# Shaping a nanobody against a DUF3197 protein

The target is a DUF3197 domain-containing protein from the Terrabacteria group: MELVGTRGAPRETLADLKDALKGLSFDQAVVTLVTDWQDQRKNARYAVFVRDGSRHILTMDAFGPRFGPEGDDALREMVEWFQARGVTHFYESVFPPSEYSGLFELDGAEATALLVATANPADPLLYIRRGYTSRM

The starting binder is a 120-residue nanobody (VHH): EVQVVESGGGLVQPGGSLRLSCAASGFSLSDSAIVLGWYRQAPGNQHERVAIILSSGYTLYPDSVKGRFTISRDNAKNTGYLQMNSLKSEDTAVYYCAAIFINEIDGYYWGQGTQVTVSS

Predicted complex (target, then binder):
Amino acid sequence: MELVGTRGAPRETLADLKDALKGLSFDQAVVTLVTDWQDQRKNARYAVFVRDGSRHILTMDAFGPRFGPEGDDALREMVEWFQARGVTHFYESVFPPSEYSGLFELDGAEATALLVATANPADPLLYIRRGYTSRM
Amino acid sequence: EVQVVESGGGLVQPGGSLRLSCAASGFSLSDSAIVLGWYRQAPGNQHERVAIILSSGYTLYPDSVKGRFTISRDNAKNTGYLQMNSLKSEDTAVYYCAAIFINEIDGYYWGQGTQVTVSS
């Protein structure tokens, strides 16, 4: 498990993620959006978990409306970036707020197992439409 | 090869208890790359995750069953369990166990399911 980025820093975390993903095979990659879904997504935070075979990358929570308009824009841009590179396997994992921060304190194998086991298929269009970030 | 088989379903009255079993073969439940889960599906609904257990013993439950359902495993018997207490009519469903291979992209291996019916 490679942990990247800085909590609450959307632009820095997105840049760190893109750098960490150099050489990844995007057509085989699985992207999981990791959220607490607070206030029906109005105050949700997002981290992203990316896997390709044995490579596992988890960002700190830096995306989504919890981190203001910049965090929300970075979530949309991140999903668009993956889609443009041919990622077709999108998932969402939802954790209770009380358990969310604990994800980043688990060992890498345990965190991977939990994220894989909790993932549900997700439609990336829900994150890239402009109206989505204001209402859904 | 990789197989899980559920057993222990049946008819039970509201407030009753039932224990489901999930016999695994072709892999070890103690493997750190394996997660065991229980899911359920009522007619007309999507399946719902009701419990998972990691090789470390870490468990997770949705609020709908937390405090009533307990997932466990016996590594010596290579068998998982779901103890269901304080059963309600809303718990009526087909229950499935799944072995989840975390290093596979589509690594879910499902049993054929066991019916649980909660009826007065």
């Amino acid at each position: 498990m490679e942990l990247v980025g800085t909590r609450g820093a959307p632009r820095e975390t997105l840049a760190d993620l893109k750098d960490a993903l150099k050489g990844l095979s995007f057509d085989q990659a699985v992207v999981t959006l990791v959220t607490d879904w607070q206030d029906q997504r109005k105050n949700a935070r997002y981290a992203v978990f990316v896997r390709d075979g044995s490579r596992h990358i988890l960002t700190m929570d830096a995306f989504g409306p919890r981190f203001g308009p910049e965090g929300d824009d970075a979530l949309r841009e991140m999903v668009e970036w993956f889609q443009a590179r041919g990622v077709t396997h999108f998932y969402e994992s939802v954790f209770p707020p009380s358990e969310y921060s604990g994800l980043f304190e688990l060992d890498g194998a345990e965190a991977t197992a939990l994220l894989v086991a909790t993932a549900n298929p997700a439609d990336p269009l829900l994150y890239i439409r402009r109206g989505y970030t204001s209402r859904m | 090869e990789v197989q899980v088989v559920e057993s222990g379903g049946g008819l039970v009255q509201p407030g009753g208890s039932l224990r489901l079993s999930c016999a695994a073969s072709g892999f070890s439940l103690s493997d750190s790359a394996i997660v065991l889960g229980w899911y359920r599906q009522a007619p007309g609904n999507q399946h719902e995750r009701v419990a998972i257990i990691l090789s470390s013993g870490y468990t997770l439950y949705p609020d709908s069953v937390k405090g009533r359902f307990t997932i466990s495993r016996d590594n010596a018997k290579n068998t998982g369990y779901l103890q269901m207490n304080s059963l309600k009519s809303e718990d009526t469903a087909v229950y499935y166990c799944a072995a989840i291979f975390i290093n596979e992209i589509d690594g879910y291996y499902w049993g054929q399911g066991t019916q649980v019916t909660v009826s007065s």

The site centers on a target helix carrying E110, A113, L114, V116, A117 and T118, a largely nonpolar surface with an acid at one end. The target's S98 and E99 flank it, as does a region of strands and loops that includes V30, R51, H56 and Y91. Numbering runs sequentially along each chain and follows no antibody scheme.

All structures and binding outcomes here are computed predictions, not measurements. Each variant is compared with the reference, the best design up to that point.

## CDR3 and CDR2 along the helix

The first variant changes Y to K at position 108, in CDR3, and is predicted to boost binding. The tyrosine hydrogen-bonds to the backbone of target V116 and A117, whereas the lysine only grazes target A117, A119 and N120. Elsewhere, binder L60 gains contact with target E99. These contacts do not clearly explain the gain, though a positive charge may suit the exposed carbonyls at a helix's end. K108 is carried forward.

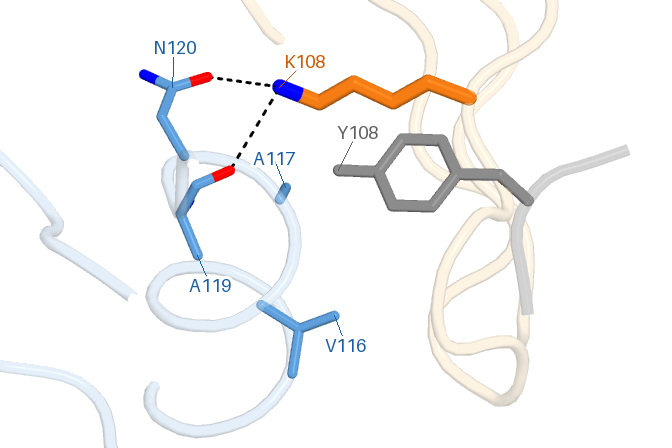
Y to K at position 108, with the old side chain in gray, the new one in orange, and target V116, A117, A119 and N120 in blue. Only one of the repeated predictions is pictured each time, with dashes for its possible hydrogen bonds; the description keeps to bonds found in a majority of the models.

Changing L to N at position 60, in CDR2, comes out ahead in the prediction. Leucine lies against target F95, E99 and L114, and asparagine keeps only L114. Its neighbors shift, however: binder R49 gains a salt bridge to target E99 and contact with L114, while binder Y58 replaces L54 against target E110. The benefit may come from this rearrangement. N60 joins the reference.

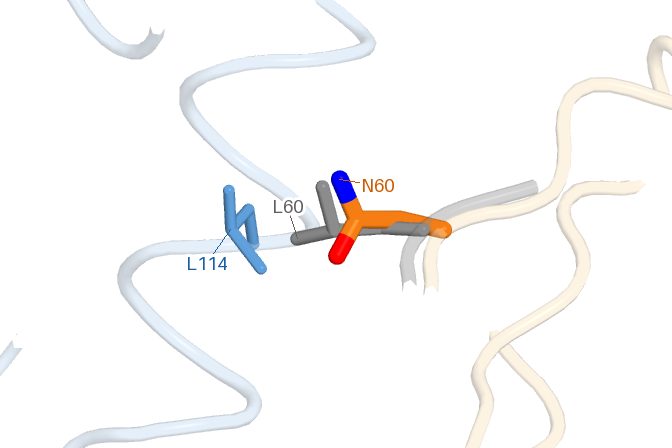
L to N at position 60 beside target L114, with the old binder laid onto the new pose.

A CDR3 pair, N to L at position 103 and K to E at position 108, scores far below the reference. Position 103 only skims the target with either residue. In the reference, K108 now hydrogen-bonds to the backbone of target V116, A117 and A119, while glutamate finds no lasting contact. An acid is probably a poor partner for those carbonyls, but the two substitutions cannot be separated. Neither is kept.

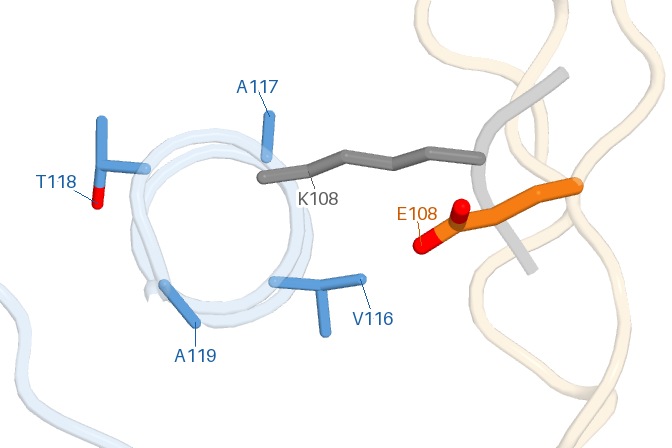
K to E at position 108, with target V116, A117, T118 and A119.

With S to N at position 56, in CDR2, predicted binding is about unchanged. Neither side chain holds a steady contact with the target, which may be why the swap matters so little. The reference keeps serine.

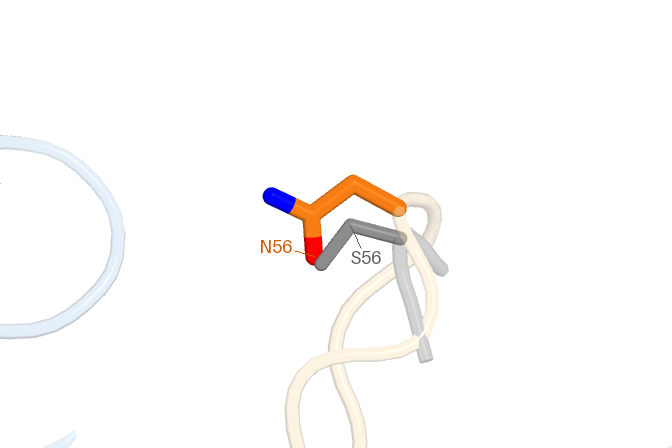
S to N at position 56, with no target residue close enough to draw.

## Around target L114 and A117

Substituting N to S at position 60 is expected to hurt badly. Serine trades contact with target L114 for a hydrogen bond to target E99. Binder R49 also leaves L114, and binder Y58 leaves target E110. The new bond apparently cannot repay the lost packing, so N60 stays.

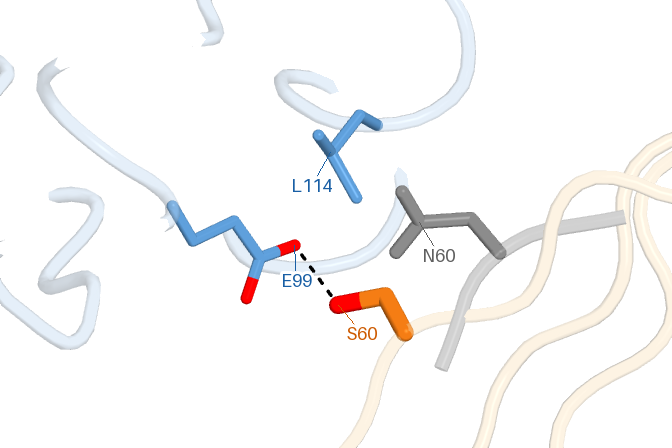
N to S at position 60, with target E99 and L114.

Combining N to D at position 60 with I to T at position 100, in CDR3, is predicted to diminish binding sharply. Aspartate still touches target L114 but brings a negative charge close to target E99. Threonine still touches target V116 and A117 but offers a hydroxyl to a nonpolar patch. Either mismatch could be responsible, and both substitutions are dropped.

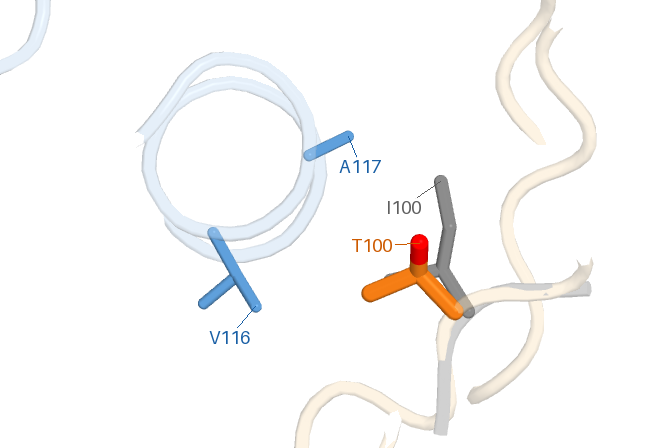
I to T at position 100, against target V116 and A117.

The next variant changes V to N at position 35, in CDR1, and N to L at position 60, and it comes out far behind in the prediction. Valine rests on target A113, which the more polar asparagine hardly reaches. Leucine contacts target E99 and L114, while binder R49 loses L114. Leucine has already scored below asparagine here, so the share owed to position 35 is unclear. The reference stands.

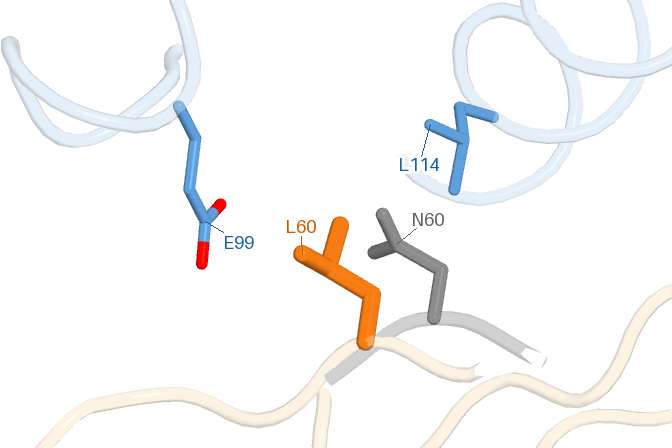
N to L at position 60, with target E99 and L114.

Together, I to V at position 100 and K to Y at position 108 score below the reference. The shorter valine keeps target V116 but loses A117. Tyrosine bonds to the backbone of target V116 without lysine's bonds to A117 and A119. Both plausibly loosen the hold on the end of the helix, and neither is retained.

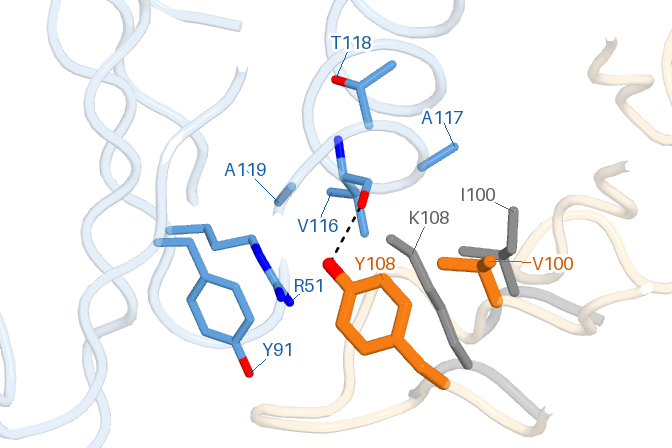
K to Y at position 108 and I to V at position 100, with target residues including V116, A117 and A119.

In CDR2, L to F at position 54 plus N to M at position 60 is expected to hurt severely. The original residues sit against target A113 and L114, respectively. The variant cannot be placed reliably on the target, so there are no new contacts to explain the result, and it is set aside.

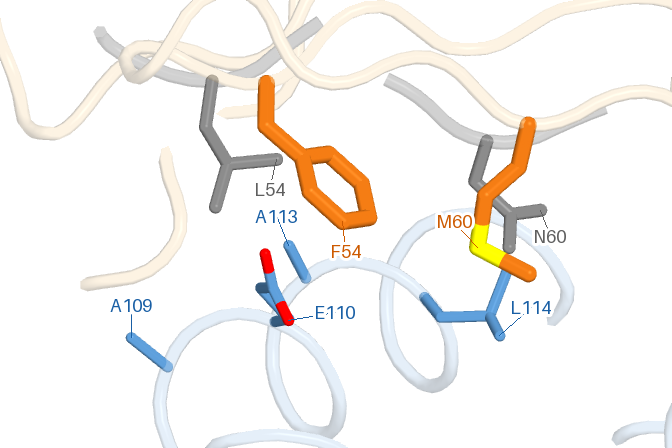
L to F at position 54 and N to M at position 60, with target A109, E110, A113 and L114.

On its own, N to V at position 60 scores far below the reference. Valine preserves contact with target L114, but binder R49 and I52 both lose theirs, and R49's salt bridge to target E99 breaks. This suggests that asparagine matters for the arrangement it allows around it, since touching L114 is not enough. N60 remains.

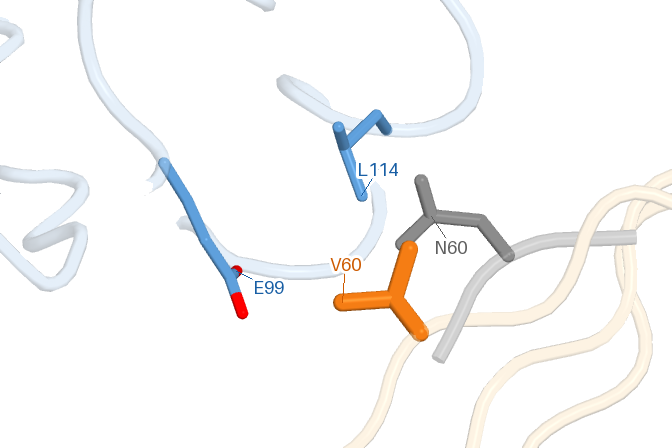
N to V at position 60, with target E99 and L114.

Exchanging I to L at position 52, in CDR2, comes out level in the prediction. Isoleucine covers target A113, L114 and A117, and leucine keeps the latter two. A similar nonpolar side chain seems to serve about as well, and I52 stays.

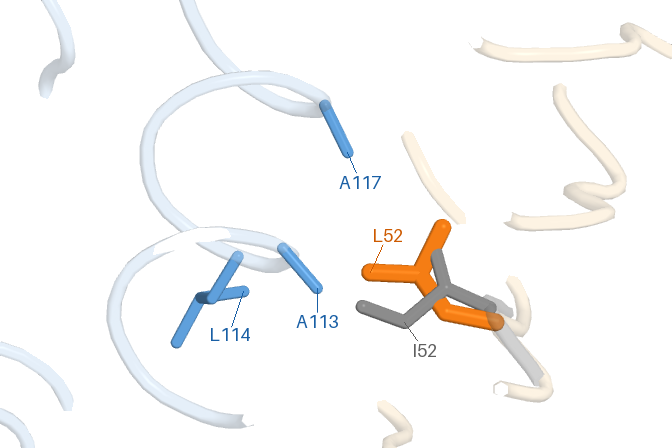
I to L at position 52, over target A113, L114 and A117.

Going from I to Y at position 100 is predicted to diminish binding greatly. Tyrosine still meets target V116 and A117, but binder K108 loses its hold on A117, and binder I105 loses a backbone hydrogen bond to target R51. The large ring may push the rest of CDR3 out of place. The reference keeps I100.

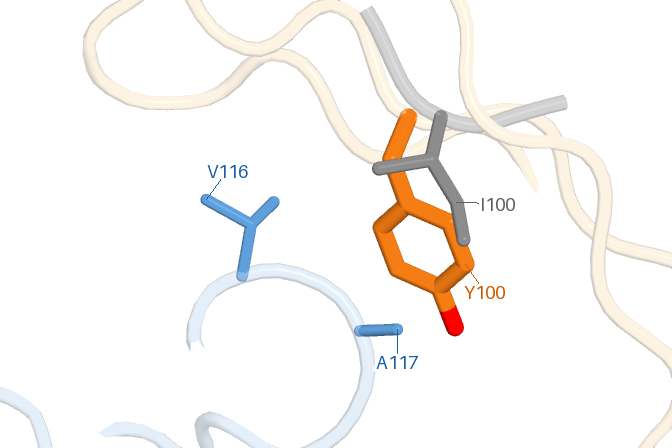
I to Y at position 100, against target V116 and A117.

## The edges of the site

The substitution Y to L at position 58, in CDR2, falls far behind in the prediction. Tyrosine leans on target E110, whereas leucine only brushes target L106 and E110. Binder R49 also loses target E99 and L114. The ring's reach may help position this whole side of the nanobody, and Y58 is kept.

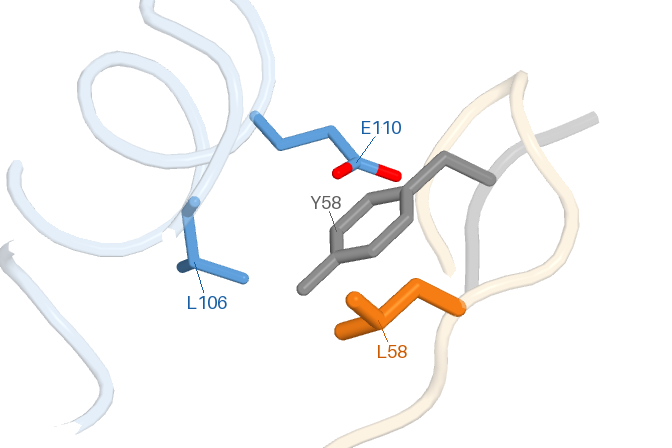
Y to L at position 58, with target L106 and E110.

Pairing S to N at position 56 with G to P at position 107, in CDR3, is expected to help. Position 56 still makes no steady contact. Proline settles against target V116, where glycine has no stable partner, and binder N103 gains contact with target G53 and a hydrogen bond to target H56. Because the substitution at 56 is neutral alone, proline is the likelier cause, perhaps by adding nonpolar surface and stiffening the loop. Both enter the reference.

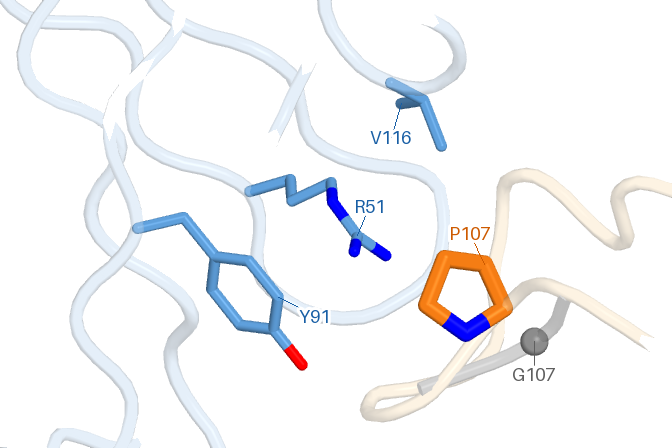
G to P at position 107, with target R51, Y91 and V116.

Changing D to M at position 106, in CDR3, scores about even with the reference. Both residues merely graze target Y91, so charge seems to matter little here. Hydrogen bonds from binder I105 to target R51 and from binder K108 to target V116 drop out at no evident cost. D106 stays.

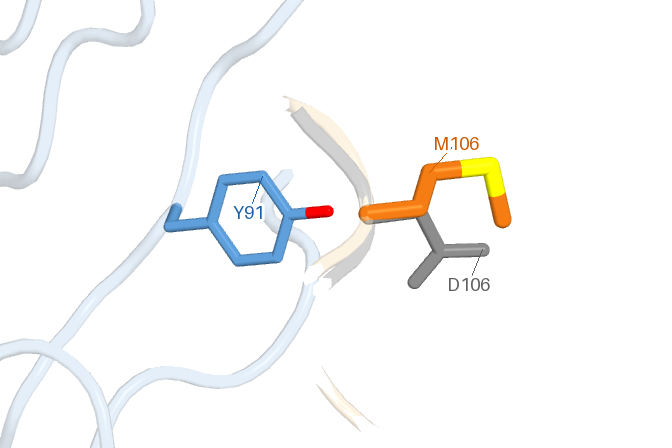
D to M at position 106, near target Y91.

With N to D at position 103, predicted binding hardly moves. Asparagine touches target G53 and S54 and hydrogen-bonds to target H56, while aspartate makes only glancing contact with these and target R51. Those interactions appear dispensable, though the reference retains N103.

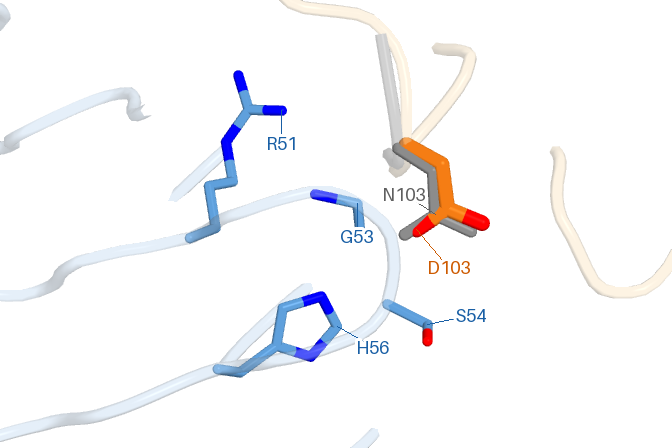
N to D at position 103, with target R51, G53, S54 and H56.

## The whole interface

The best design overall is: EVQVVESGGGLVQPGGSLRLSCAASGFSLSDSAIVLGWYRQAPGNQHERVAIILSNGYTNYPDSVKGRFTISRDNAKNTGYLQMNSLKSEDTAVYYCAAIFINEIDPKYWGQGTQVTVSS

It carries S to N at position 56, L to N at position 60, G to P at position 107 and Y to K at position 108. It comes out far ahead of the start in the prediction, with a confidently modelled interface.

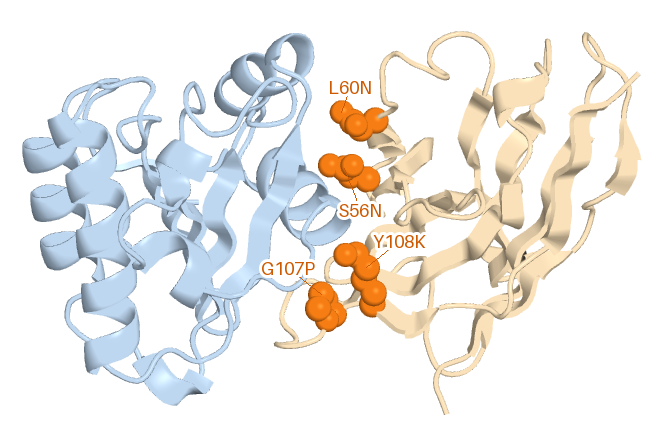
The final complex, with the target in pale blue, the binder in pale orange, and side chains that differ from the start as orange spheres.

The predictions favor moderately sized nonpolar side chains over the target helix, supplied by binder V35, I52, L54, I100, I102 and P107. Leucine is tolerated at position 52, but tyrosine at 100 is strongly disfavored. At the helix's end they prefer lysine at 108, which can donate hydrogen bonds to the target backbone. Nearby, the CDR3 backbone bonds to target R51 and Y91.

On the other side of the site, they favor an aromatic Y58 against target E110 and asparagine at 60, with binder R49 reaching both target E99 and L114. Binder positions 56, 103 and 106 each accept a substitution with little predicted effect. The changes to avoid are replacing N60, shrinking Y58, crowding position 100 and, less certainly, placing an acid at 60 or 108.